Nanobody design against a MORN repeat variant from Sphingobacteriaceae

Target sequence: MKNIFTKSFSRAGISLLFLLSLSIQANAQRFRGKIEYYSSVFPSEDGKIKSINGTRIEYYNSVFKSEDGKVKTIGDKRVEYYNSVFPSENGKIKSIGDIKIEYYNSVFKSEDGKIKSIGNIKFEYNNTGSQKSDGKIKSIVNENEDRESEDALDTYYFIEKLNCQ

Starting nanobody, numbered sequentially along the chain: QVQLQESGGGLVQPGGSLRLSCAASGTTSFGLPVGWYRQAPGKERELVASINLINRTYYAESVEGRFTISRDNVKNTLYLQMNSLKPEDTAMYYCRDVVRGSWGQGTQVTVSS

Predicted starting complex, target first:
């Protein structure tokens, strides 16, 4: 398996790693996908992801700039956003359907503003002072320990991609 | 509280087909990823098939080409279509909502002549 965690986990780096993972993992089925993009006269959606593997993504077309161009739905699930005084979460995806996404609000830059949890799945990050590994996912934990790390990572990187758009 | 209820198990001859269903209640939609696990007597529970938020599917090698996972968003139901069943598919089958950490109670599938 190619180690996609050798690169920085900055928002731009995460988006690049997700796209590269889809293109270079020839034998890893979990990263393969058919991605379609909008070609539209509406700036709020033009050039943004229209569908992944047949799952359609819809965007707000709004006169309010705080809403305009944000993801509205993923398939049949409504997306909601934090409206918060904390920069670590403000404007980021709060929920997809009834599944809540939480973010670290931390003095440690290596984890601040990064996904803390998706429902019961928890994410921990390296923050040991090593620049090469700081901000990379250290572990994925769920409360029952019965889980597929691969599916959790697909969901994680997809949410990170949407937050960067 | 989300509850998962499996159905559609039963006794079937080798080469037969079954369709398992998992209904979710207490919620409007499944968490994703969601999938099917099975446990045969004396064996560890194993992942059979899953589907995630970006509609990507996974199948265990032992069932690939024979089993199909799908969902019906209107009915809020997850399916496992099992074709060309073999005696080694005999197990208790469980539905799992991974992001919620939920399990169903299971439905028995028995493949024997």

All structures and binding changes here are computed predictions, not laboratory measurements.

1. Note on P33->L, in CDR1: predicted to be a better binder. Proline rests against target D151, and leucine keeps that contact while reaching target A152. Binder L53 and N55 also gain hydrogen bonds to target T55. The longer side chain probably fills the space beside the target helix more fully. This variant becomes the parent, the design on which further edits are made.

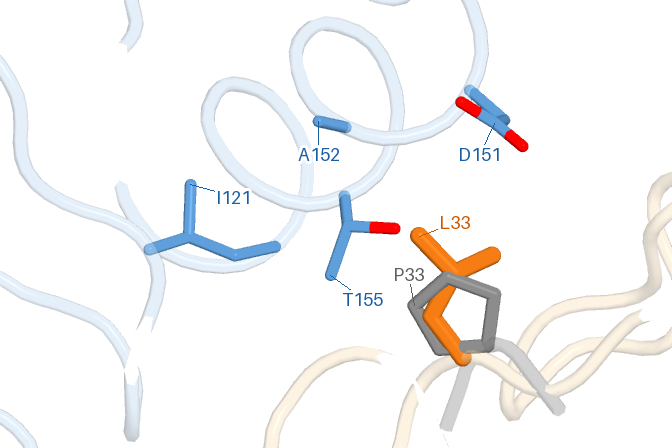
P33->L beside target D151 and A152, with the old side chain in gray, the new one in orange and target residues in blue. The close-ups each come from a single predicted structure, whose polar contacts are dashed; only those that persist from model to model count as bonds in the text.

2. The G31->F variant is predicted to bind worse. This CDR1 glycine only grazes target K77 and I99. Phenylalanine reaches target I74, K77 and I96, but the pose shifts: binder F30 loses its backbone hydrogen bond to K77, and binder L32 loses K77 and I96. The ring seems to gain its contacts at its neighbors' expense.

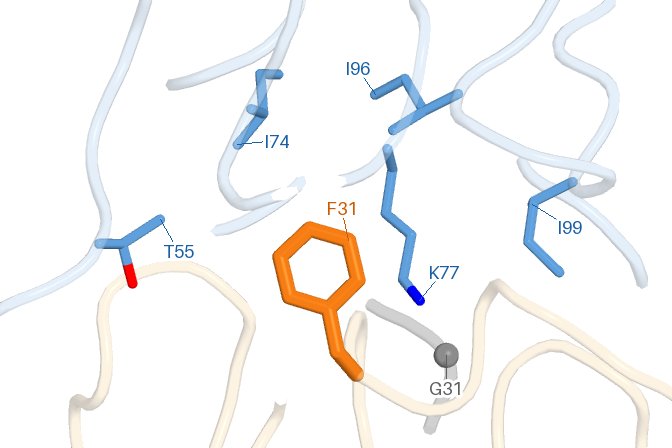
G31->F with target I74, K77 and I96.

3. Flag on R100->K, in CDR3: a predicted loss of affinity. Lysine retains arginine's salt bridge to target D98, contact with target I99 and backbone hydrogen bond to target N120. Nearby, binder V99 trades target I121 for I118, but the contacts offer no clear explanation. Conserving charge is evidently not enough.

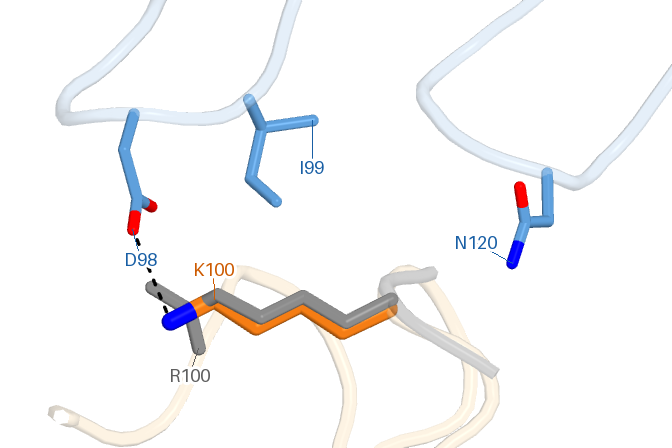
R100->K with target D98, I99 and N120.

4. Judged against the parent, L32->S weakens predicted binding. This CDR1 leucine lies against target K77, I96 and I99, whereas serine only brushes target I99 and T155. A small polar group probably leaves the hydrophobic patch poorly covered.

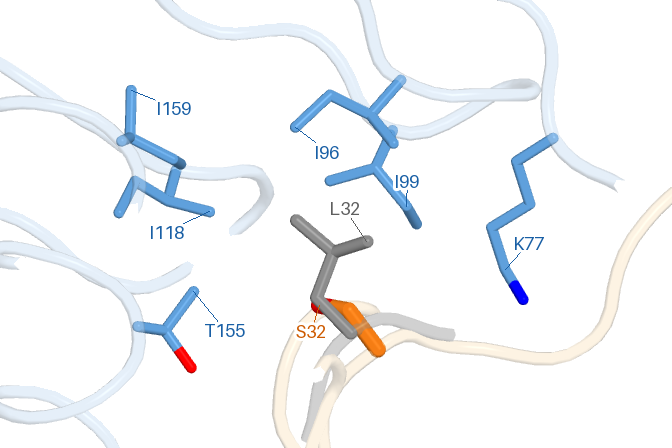
L32->S with target K77, I96 and I99.

5. Note on L32->W: predicted to be a worse binder. Tryptophan keeps leucine's partners and adds target I74, F158 and I159. Elsewhere, binder L53 loses its hydrogen bond to target T55, and binder V99 loses target I121. The bulky ring may disturb the surrounding fit, so touching more residues need not help.

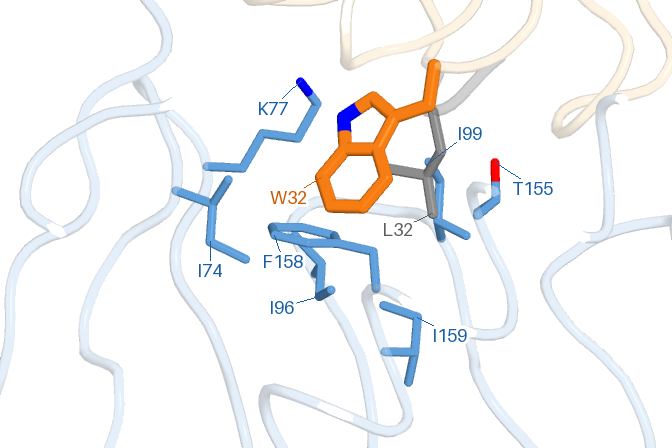
L32->W with target I74, K77, I96, I99, F158 and I159.

6. The L53->R variant is predicted to bind far worse. In CDR2, leucine nestles against target I74, I96 and F158, and its backbone hydrogen bonds to target T55. The variant cannot be placed reliably, so its contacts are unknown. Burying a charge among hydrophobic residues is a likely cost.

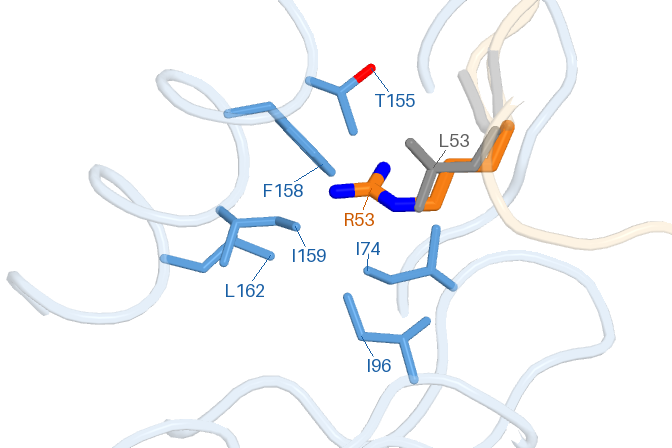
L53->R laid onto the parent's pose, with target I74, I96 and F158.

7. Flag on L32->T: a predicted loss of affinity. Threonine holds target I99 but gives up leucine's contacts with target K77 and I96. Like serine, it appears too short and polar to span the patch.

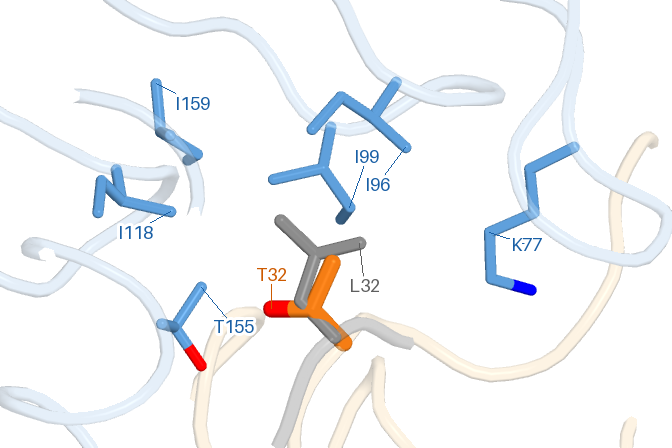
L32->T with target K77, I96 and I99.

8. Judged against the parent, V99->T improves predicted binding. This CDR3 residue keeps its contact with target I99 and its backbone pairing with target N120, but loses target I121. Binder W103 gains a hydrogen bond to target E143, while binder R100 loses one to N120. Threonine is a polar near-match for valine's shape, and these exchanges do not clearly explain the gain. The variant becomes the parent.

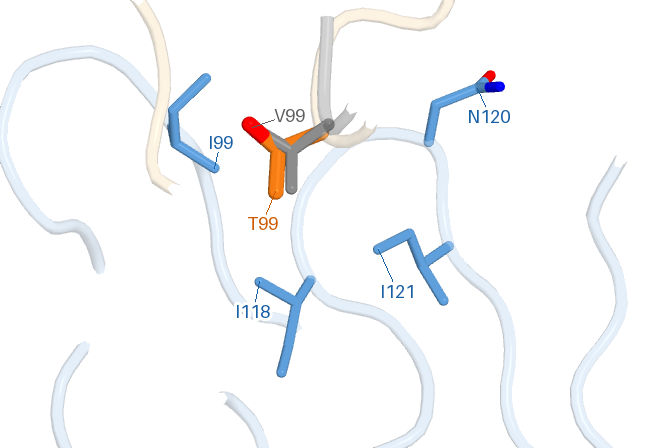
V99->T with target I99, N120 and I121.

9. Note on S50->F, in CDR2: predicted to be a worse binder. Serine hydrogen bonds to target D151, while phenylalanine can only lean against it. The bond from binder W103 to target E143 also disappears. The carboxylate probably prefers a hydroxyl partner to a nonpolar ring.

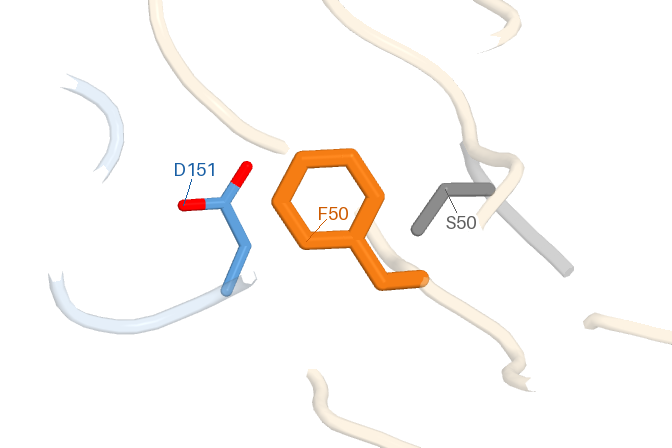
S50->F with target D151.

10. The L32->F variant is predicted to bind far worse. Phenylalanine keeps target I96 and I99 but exchanges target K77 for I118, and binder R56 now sits near the like charge of target R32. With both smaller and aromatic replacements losing, leucine's particular size and shape seem to matter.

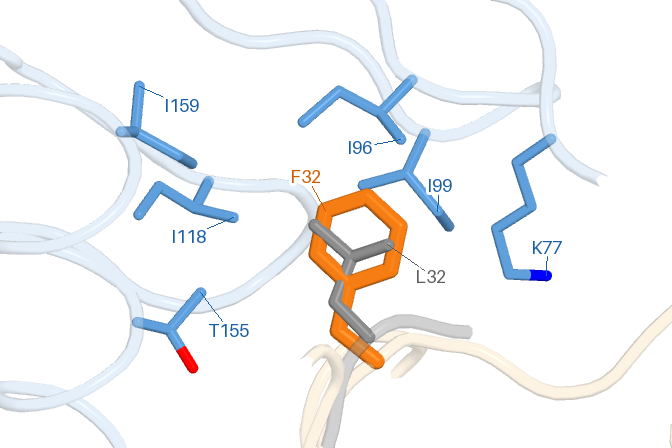
L32->F with target K77, I96, I99 and I118.

11. Flag on L33->M/I54->Y/R96->K, spanning all three CDRs: little predicted change in affinity. Binder M33 adds target I121 and A152 to the D151 contact. Binder Y54 keeps isoleucine's contacts with target I52, N53 and F158 and adds T55. Binder K96 preserves salt bridges to target E143 and E148. However, binder N55 loses its hydrogen bond to target N53, so gains and losses may cancel. The parent stays.

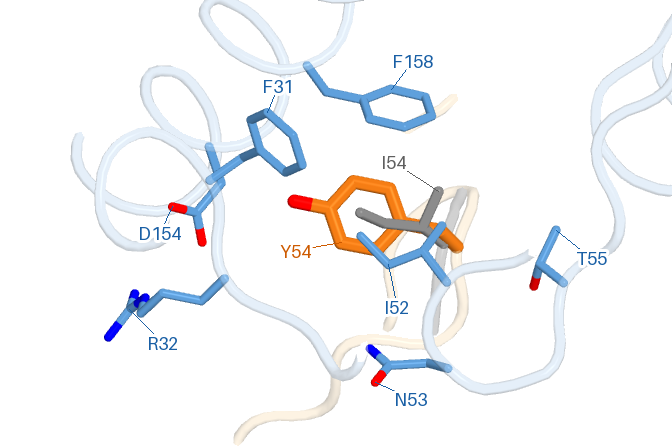
I54->Y with target I52, N53, T55 and F158.

12. Judged against the parent, R96->K alone leaves predicted binding about the same. In CDR3, arginine forms salt bridges with target E143 and E148, and lysine keeps only the latter. The bridge to E143 therefore appears dispensable. The edit is not carried forward.

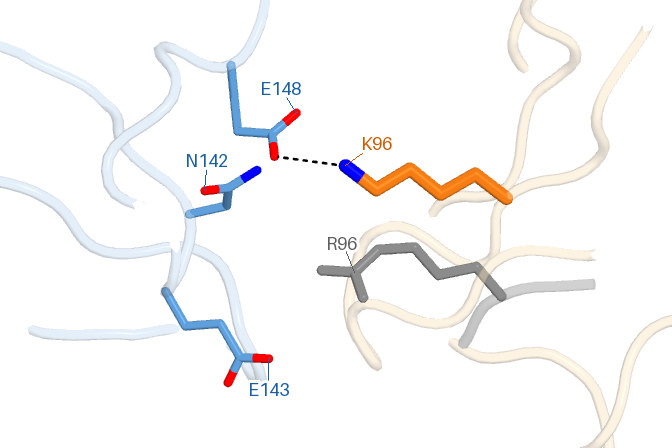
R96->K with target E143 and E148.

13. Note on V98->M, in CDR3: predicted to be a neutral change. Valine contacts target I121 and E148, while methionine only skims target N120, I121, N142 and D151. Binder R96 gains a hydrogen bond to N142. Valine's packing seems to contribute little in this largely polar neighborhood, and the parent stays.

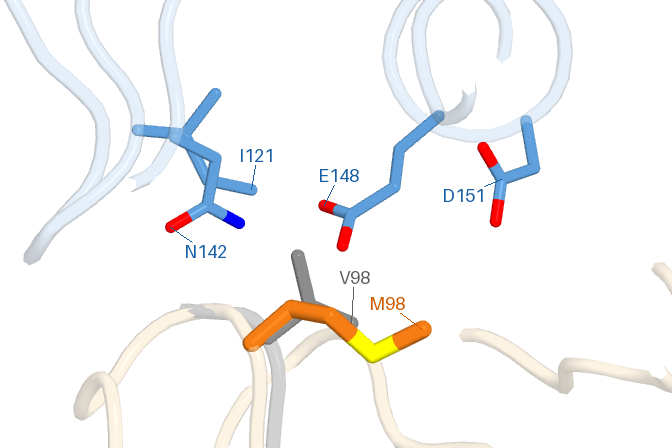
V98->M with target I121, N142, E148 and D151.

14. The L33->F/V98->I/R100->I variant is predicted to bind far worse. Binder F33 extends from target D151 to I121, A152 and T155, while binder I98 keeps target E148 but loses I121. Binder I100 gains a backbone hydrogen bond to target N120 but cannot form the salt bridge to target D98. That lost charge pair is a plausible cause, though no edit is isolated.

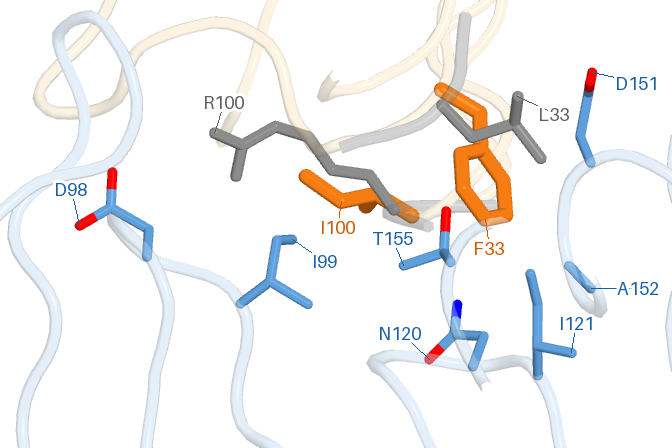
L33->F/R100->I with target D98, I99, I121, D151 and A152.

15. Flag on L53->Y: little predicted change in affinity. Tyrosine keeps target I74 and F158 and trades target I96 for K77 and T155. The pose shifts, and binder N52 replaces binder S50 as a hydrogen bond partner of target D151. A large uncharged side chain appears tolerable here, without advantage, so leucine stays.

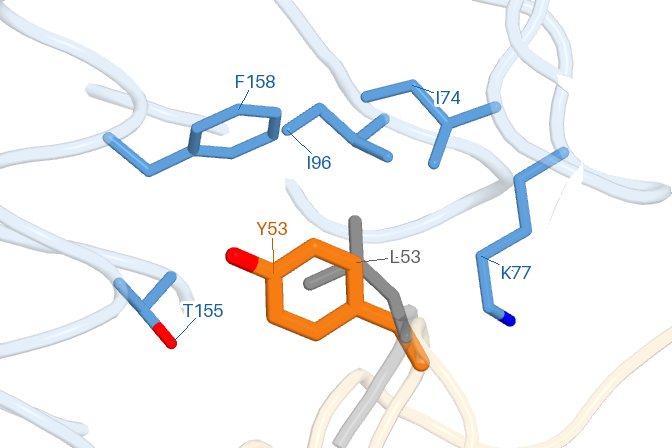
L53->Y with target I74, K77, T155 and F158.

16. Judged against the parent, R56->Q/Y58->F/V98->R improves predicted binding. In CDR2, binder Q56 gives up arginine's contact with target F31 and salt bridge to D154, but still touches D154 and hydrogen bonds to the backbone of target R32. Binder F58 moves from target R147 to D151. In CDR3, binder R98 keeps target I121, hydrogen bonds to target N142 and S149, and forms a salt bridge with D151. Arginine plausibly suits this polar site, and glutamine avoids a like charge near R32, but credit cannot be divided. All three edits enter the parent.

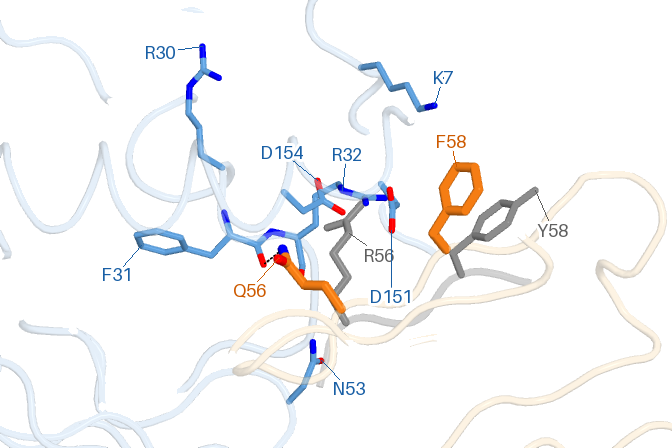
R56->Q/Y58->F with target F31, R32, D151 and D154.

17. Note on L53->G: predicted to be a worse binder. Glycine gives up leucine's packing against target I74, I96 and F158, remaining only loosely near target T55 and I74. Binder N52 also loses its hydrogen bond to target T155. Together with arginine and tyrosine, this suggests that the site needs filling with uncharged bulk.

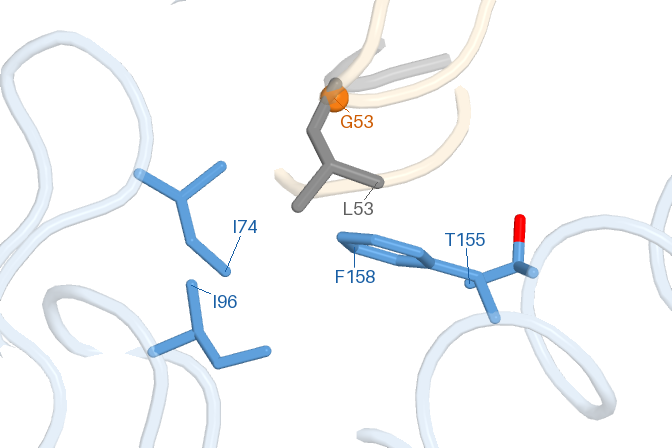
L53->G with target I74, I96 and F158.

18. The I54->A/T99->F/R100->S variant is predicted to bind far worse. Binder A54 keeps target I52, N53 and F158 but loses T55. Binder F99 retains threonine's contacts and adds target I121, A152 and T155. Binder S100 loses the salt bridge to target D98 and hardly reaches target I99. Removing R100 again accompanies a large loss, although the other edits may contribute.

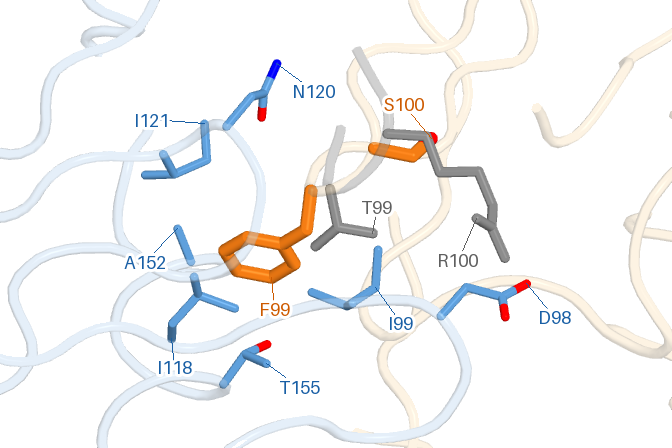
T99->F/R100->S with target D98, I99, I121, A152 and T155.

The best design is variant 16, which carries P33->L/R56->Q/Y58->F/V98->R/V99->T. It is predicted to bind far better than the starting nanobody, with a confidently modelled interface.

Final sequence: QVQLQESGGGLVQPGGSLRLSCAASGTTSFGLLVGWYRQAPGKERELVASINLINQTFYAESVEGRFTISRDNVKNTLYLQMNSLKPEDTAMYYCRDRTRGSWGQGTQVTVSS

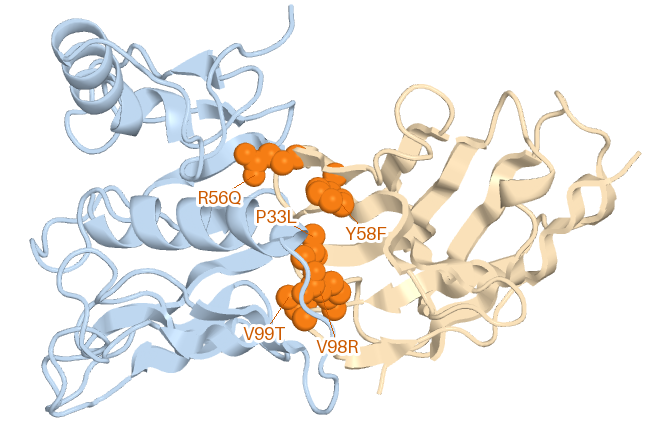
The final complex, with the target in pale blue, the binder in pale orange and side chains that differ from the start as orange spheres.

The predictions favor well-fitted hydrophobic side chains over the target's isoleucine-rich strands and adjoining helix. Binder position 32 prefers leucine against target K77, I96 and I99. Position 53 needs uncharged bulk, leucine or tyrosine, against target I74 and F158. Binder I54 extends this surface to target I52, and leucine at 33 is favored over proline beside target D151 and A152.

Around that core, the predictions favor polar partners: binder S50 for target D151, arginine at 100 for target D98, and threonine at 99, whose backbone pairs with target N120. Binder R98, also reaching D151, is favored as a set with Q56 and F58.

The changes to avoid, by these predictions, are phenylalanine at binder positions 31 and 50, small polar or aromatic residues at 32, arginine or glycine at 53, and replacing R100, even with lysine.